Designing a nanobody against a plasmid stabilization system protein

The target is a plasmid stabilization system protein from Aggregatibacter actinomycetemcomitans.

Target sequence: MHKIIYSENAVQDFEHIVFDLTEYAGFSSAITIFEDIKQAIEVLAYMPLMGVAGSVEGTREIYVRGYRIVYRVSSTEIQISTIIHCKRLYPNFFSNHAFF

Starting nanobody, numbered sequentially along the chain: QVQLQESGGGLVQAGGSLRLSCAASGRTVSSLIMGWFRQAPGKEREFVATVSPILGLPVYADFVKGRFTLSRDNAKNMVYLQMNSLKPEDTAVYYCGASTRREVTKKPEEYDYWGQGTQVTVSS

Co-folded model of the target and the binder:
Amino acid sequence: MHKIIYSENAVQDFEHIVFDLTEYAGFSSAITIFEDIKQAIEVLAYMPLMGVAGSVEGTREIYVRGYRIVYRVSSTEIQISTIIHCKRLYPNFFSNHAFF
Amino acid sequence: QVQLQESGGGLVQAGGSLRLSCAASGRTVSSLIMGWFRQAPGKEREFVATVSPILGLPVYADFVKGRFTLSRDNAKNMVYLQMNSLKPEDTAVYYCGASTRREVTKKPEEYDYWGQGTQVTVSS
């Protein structure tokens, strides 16, 4: 079973997502969506390769609730790099996201 | 207005474990970015781990490599650092810090409140 590790950037992405969703749909709805995304990420600990090959070399992606979750797999870890809305460009020229 | 008190430091053999505690007062730990830093003699204060306020998602320094686990107990207003597989290079004073920022940060200058520190010494 791999350990789930969030990068600083991925945590910031989650914070922004929850903040934005709270403004849009209320806190209860935002937390529900956050929990759905977190649950899907936790499945990667058991199924590290379930995501498709990502747009950035060496990454993999899963899609949850309209969000793209970009991660890398090592022998022991699932490294969550970014969480971004699916309608945003990725990899994009707006972003200085740190990757593991 | 926010007061932080660390405990749980001590002397331990290499390969051993310690759990550091940080008691907070004045504000709930779920309303603050809480973090652990360390400082060895002659070195700058170094990021160890932090946790996002509401979401409770931890971020660790690269050198941790799964050996340390940050957790919170919101009911007791406590933050913990479980340190396993300790090495002599982990010897330092460990500080609990709190930030009122909205985003997690690894930068010690972005933390507004600090505890007194607790000494961790790992013998070989």

Every structure and every verdict on binding here is computed rather than measured.

1. What does R102Y, in the nanobody's CDR3, do to the starting design? The mutant is predicted to bind much more weakly. R102 rests against the target's F19, but with tyrosine there the complex has no reliable modelled arrangement. A rigid ring may be a poor substitute for arginine's long, flexible, charged side chain. The starting design remains the template, meaning the best design so far.

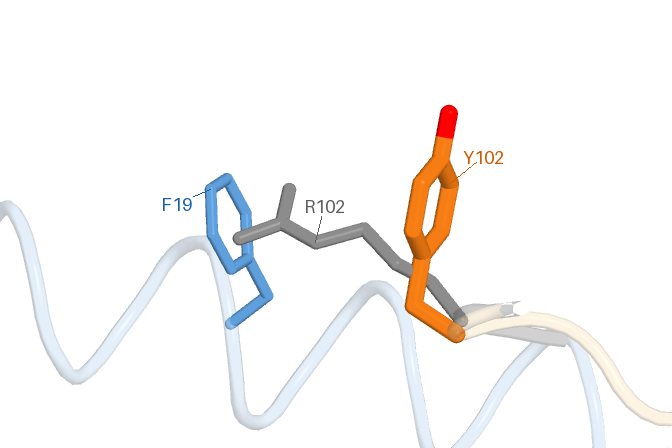
R102Y near the target's F19, with the mutant laid onto the earlier pose; the old side chain is gray, the new one orange and target residues blue. Dashes in these pictures mark polar contacts in a single prediction; some don't hold up in repeat predictions, and the text doesn't count them.

2. How does K106T, also in CDR3, fare? It is predicted to boost binding greatly. K106 simply lies against the target's E8, whereas T106 adds hydrogen bonds to it through both backbone and side chain. The nanobody's V59 and V104 also gain contact with the target's S7 and E15, respectively, while its E103 stops pressing against the target's H16. The short threonine may let the loop settle more snugly. This mutant becomes the template.

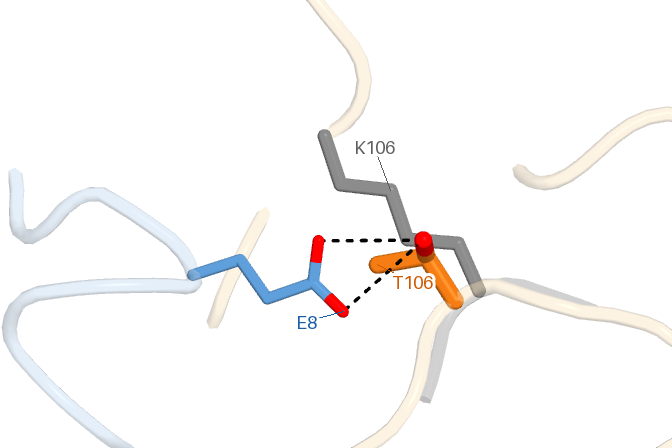
K106T beside the target's E8.

3. What happens when E103K reverses a charge in CDR3? The mutant comes out behind in the prediction. Lysine keeps glutamate's contact with the target's Q12 but loses its hydrogen bond to H16. The nanobody's P53 and I54 now meet the target's E15, while its V104 loses a backbone hydrogen bond there and its L57 and V59 leave the target's Y6 and S7. These losses probably outweigh the gains, and the template keeps E103.

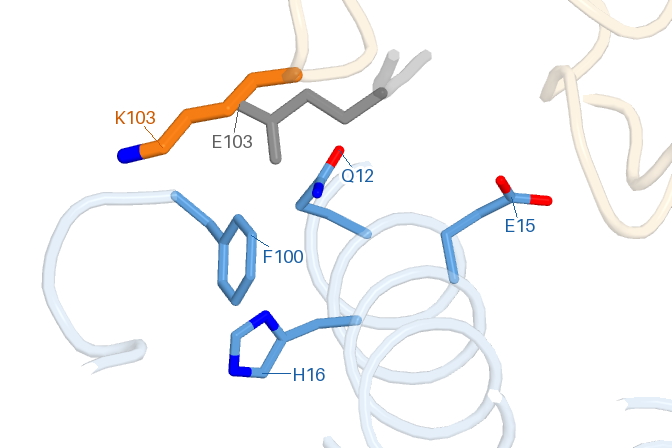
E103K with the target's Q12, E15, H16 and F100.

4. What about E103H and T106H together in CDR3? The pair is expected to hurt. H103 hydrogen-bonds to the target's Q12 instead of H16. H106 keeps a hydrogen bond to the target's E8 but lacks threonine's backbone bond and close fit. The surrounding contacts shift just as with E103K, which hints at a role for position 103, though the substitutions cannot be judged separately. Neither is kept.

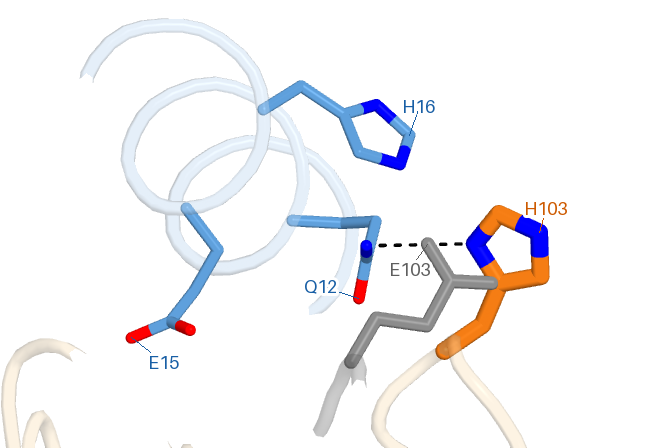
E103H with the target's Q12, E15 and H16.

5. How does the shorter acid of E103D compare? This substitution is predicted to diminish binding. Aspartate preserves the contact with the target's Q12 and the hydrogen bond to H16, and also leans against H16. However, it brings its negative charge close to the target's E15, so repulsion is a plausible cause. The template is unchanged.

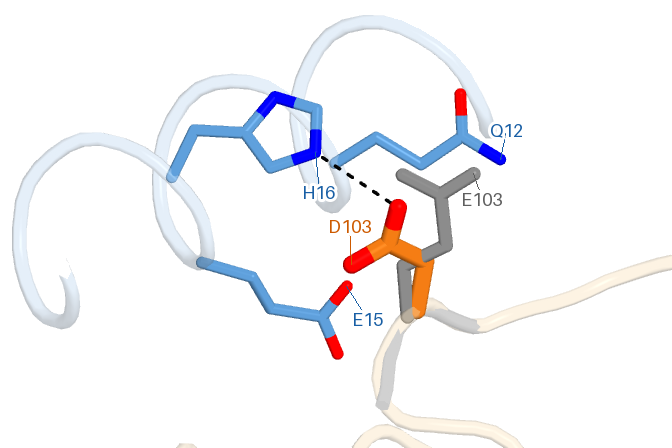
E103D among the target's Q12, E15 and H16.

6. What follows from combining I54T in CDR2 with R102K in CDR3? The mutant falls far behind in the prediction. In the template, I54 lies against the target's F27, and R102 only grazes its E15 and F19. The mutant cannot be placed on the target with any certainty. Threonine offers less nonpolar surface, and lysine lacks arginine's flat tip, but either or both could be responsible. Both are dropped.

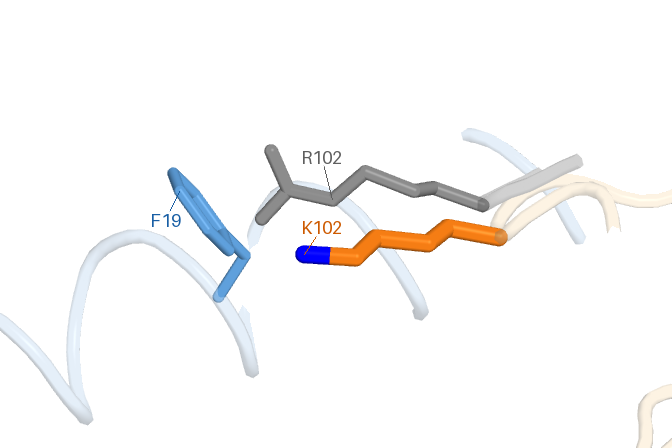
R102K near the target's F19.

7. What does removing the charge with E103L do? The mutant is predicted to bind more tightly. Glutamate's contact with the target's Q12 and hydrogen bond to H16 give way to a leucine nestled against E15, H16 and F19. Leucine can cover the ring of F19 and the carbon portions of its neighbours without putting a charge beside E15, which probably repays the lost bond. L103 joins T106 in the template.

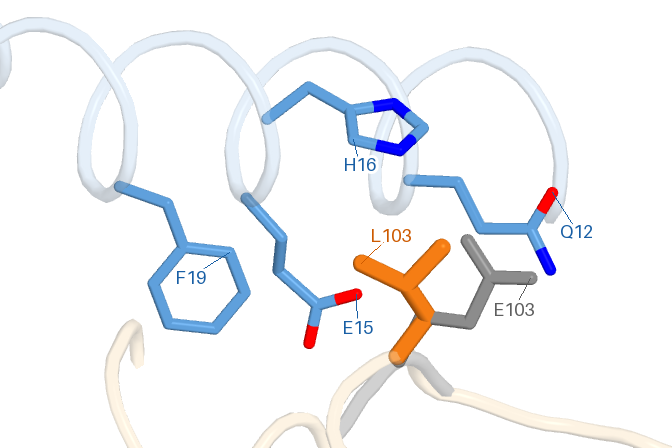
E103L with the target's Q12, E15, H16 and F19.

8. How does the template respond to R102N in CDR3? The substitution is expected to hurt badly. Asparagine sits against the target's F19 just as arginine does, so the contacts do not explain the drop. Arginine's length or positive charge may matter, since the tyrosine tried earlier matches neither. R102 stays.

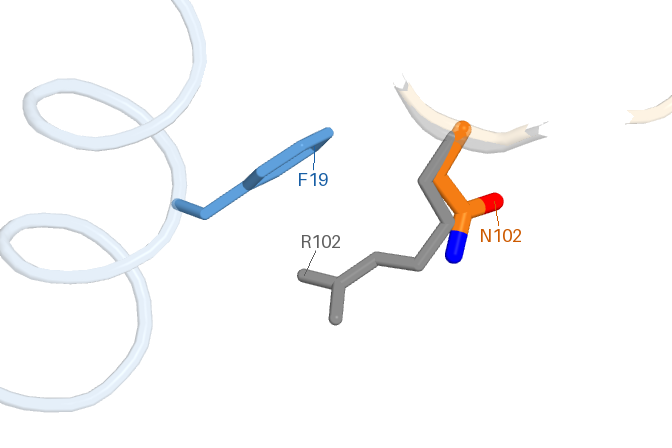
R102N beside the target's F19.

9. What is the effect of L103R in the same loop? It is predicted to diminish binding sharply. Arginine abandons leucine's contacts with the target's E15, H16 and F19 and rests only on Q12. The nanobody's S52, P53 and I54 gain contacts with the target's E15, but V104 loses its backbone bond there, and the nanobody's R102 and L57 leave the target's F19 and Y6. As with lysine, a long positive side chain seems to unsettle the fit. The template keeps leucine.

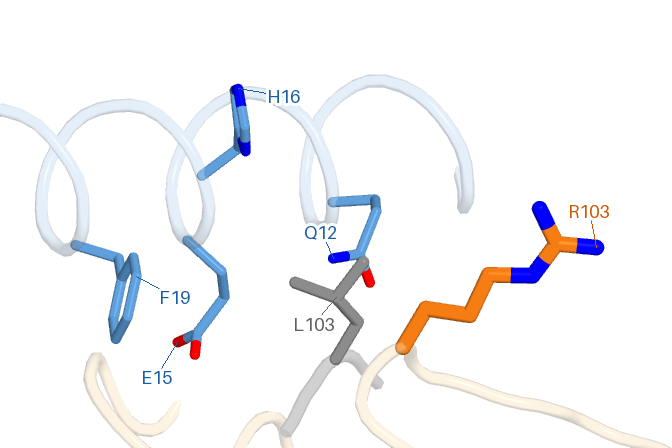
L103R with the target's Q12, E15, H16 and F19.

10. What do R102S and T106N do together in CDR3? This mutant is predicted to bind far more weakly. It also docks differently: position 102 leaves the target's F19 and merely brushes Y6 and V11, while position 106 gives up its hydrogen bonds to the target's E8 and lands on F27 and I31. The new contacts reflect a relocated nanobody, and the move cannot be pinned on either substitution alone. Neither is carried forward.

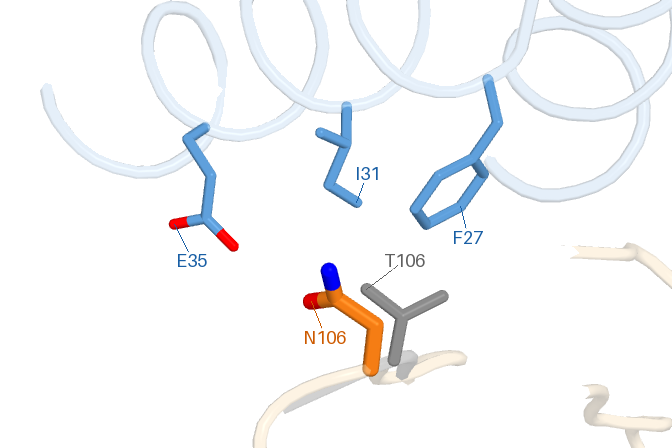
T106N near the target's F27, I31 and E35, with the old nanobody laid onto the new pose.

11. How do V29S in CDR1 and P58F in CDR2 fare as a pair? They come out ahead in the prediction. Position 29 makes no consistent contact with the target before or after. P58 skims the target's Y6 and V11, and F58 skims only Y6. Elsewhere, the nanobody's L103 gains contact with the target's Q12. These small differences do not clearly explain the gain; an effect on loop shape is possible, but neither substitution can claim it alone. Both enter the template.

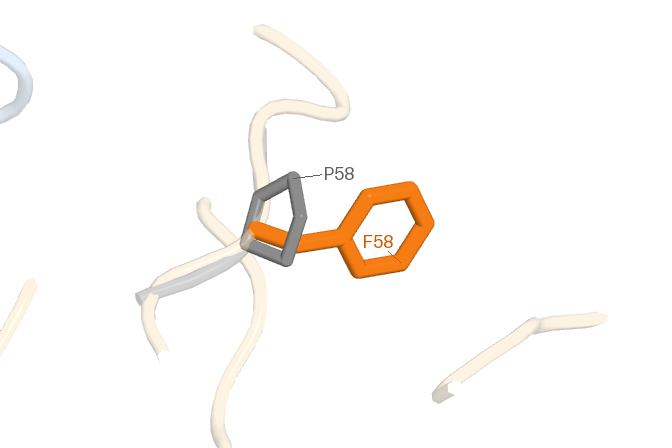
P58F, with no target residue close enough to be drawn.

12. What does L55M do in CDR2? The mutant is predicted to bind much more weakly. Methionine touches the same target residues as leucine, namely F14, E15, V18 and F34, so the contacts leave the result unexplained. Leucine's compact, branched shape may fill this largely hydrophobic patch better than a longer, more flexible chain. L55 is retained.

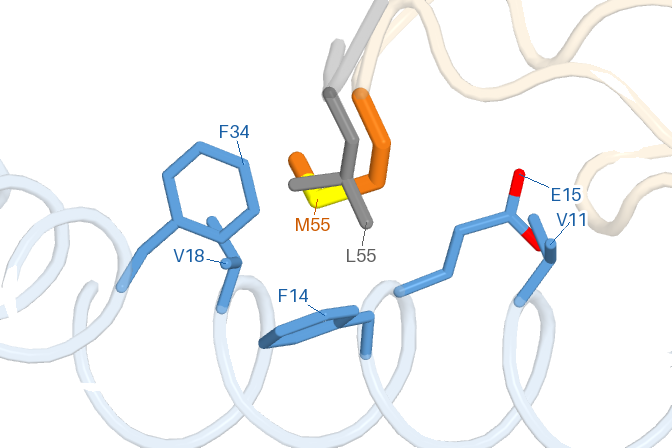
L55M among the target's V11, F14, E15, V18 and F34.

13. And what about an aromatic ring there, with L55F? A large loss of binding is predicted. Leucine's seat on the target's F14, E15, V18 and F34 is replaced by no dependable binding arrangement at all. The ring may be too bulky, and together with methionine it suggests that shape matters here as well as hydrophobicity. The template again keeps L55.

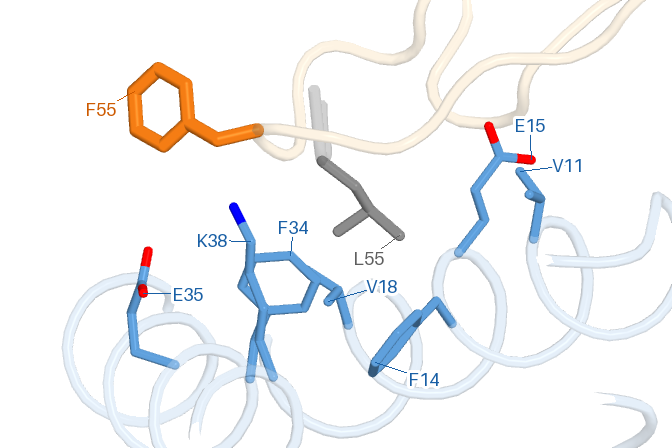
L55F with the target's V11, F14, E15, V18, F34, E35 and K38.

14. What happens when T106K returns lysine to CDR3? Predicted binding is about the same. K106 loses threonine's side-chain hydrogen bond to the target's E8 but keeps the close contact and the backbone bond, which lysine lacks in the starting design. Perhaps the intervening substitutions now hold the loop in place, so that threonine matters less. The template keeps T106.

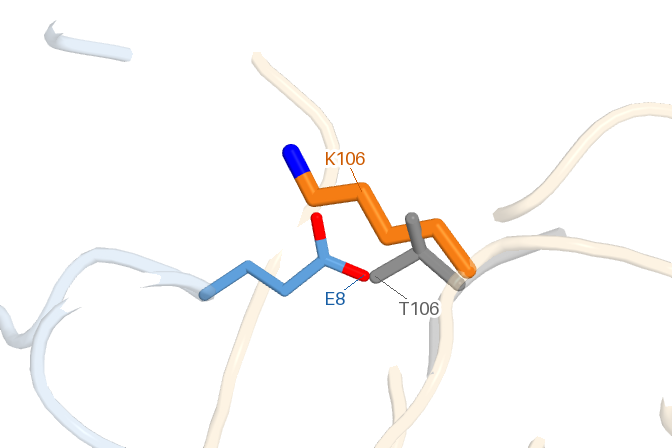
T106K beside the target's E8.

15. What does the extra methyl group of S52T do in CDR2? It is expected to hurt. S52 hydrogen-bonds to the target's E15, whereas T52 makes only glancing contact with V11 and E15. The nanobody's I54, L55 and L103 also lose their respective contacts with the target's F19, F14 and Q12. The branch probably crowds a tight spot and turns the hydroxyl away. Serine stays.

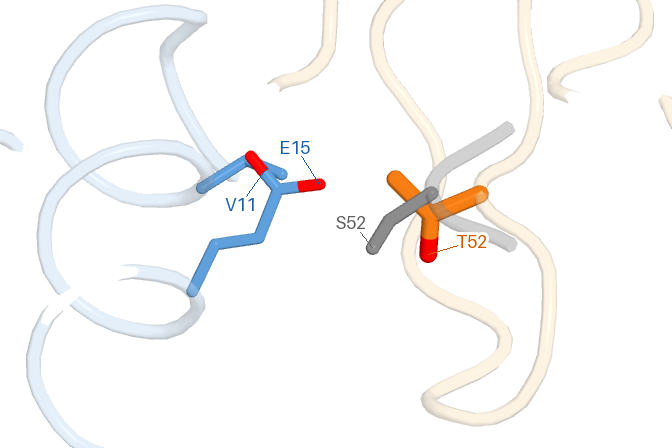
S52T near the target's V11 and E15.

16. How does L57E, also in CDR2, compare with the template? It comes out far behind in the prediction. L57 is tucked against the target's Y6, V11, F14, F34 and K38, and with glutamate the modelled complex becomes unreliable. Burying a charge among mostly nonpolar side chains is likely costly, even with the target's K38 nearby. The substitution is discarded.

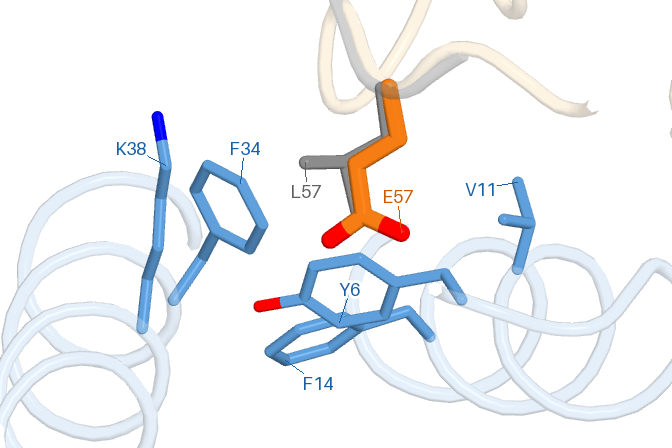
L57E with the target's Y6, V11, F14, F34 and K38, the mutant laid onto the earlier pose.

The best design overall is mutant 11, carrying V29S, P58F, E103L and K106T. It is predicted to bind much more tightly than the starting nanobody, and its interface is modelled with confidence.

Final sequence: QVQLQESGGGLVQAGGSLRLSCAASGRTSSSLIMGWFRQAPGKEREFVATVSPILGLFVYADFVKGRFTLSRDNAKNMVYLQMNSLKPEDTAVYYCGASTRRLVTTKPEEYDYWGQGTQVTVSS

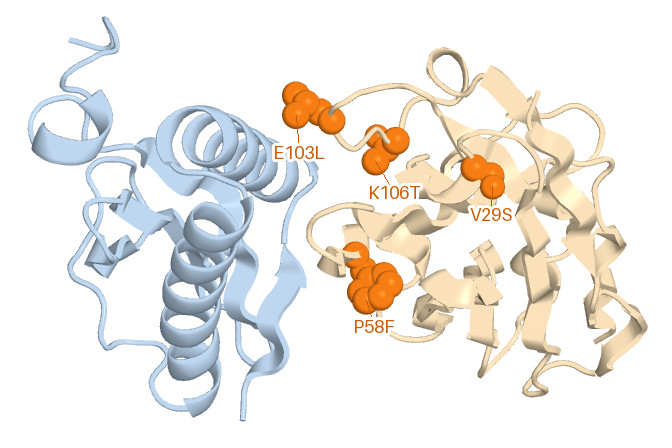
The whole final complex, with the target pale blue, the nanobody pale orange and the side chains that differ from the start as orange spheres.

In CDR2, the predictions favor leucines at 55 and 57 to cover the target's hydrophobic patch of V11, F14, V18 and F34, and a small serine at 52 to hydrogen-bond with the target's E15. The nanobody's I54 and V59 add nonpolar contacts, the former with the target's F19 and the latter with its E8 and V11. S29 and F58 are favored as a pair, for unclear reasons.

In CDR3, they favor arginine at 102 against the target's F19, and nonpolar leucine at 103 across its Q12, E15, H16 and F19. The nanobody's V104 supplies backbone hydrogen bonds to the target's Q12 and E15. Position 106 holds the target's E8, with lysine doing about as well as threonine in the final setting, where both form a backbone bond.

The predictions argue against a charge of either sign at the nanobody's position 103, an acid at 57, a longer or bulkier side chain at 55, a branch at 52, and replacing R102.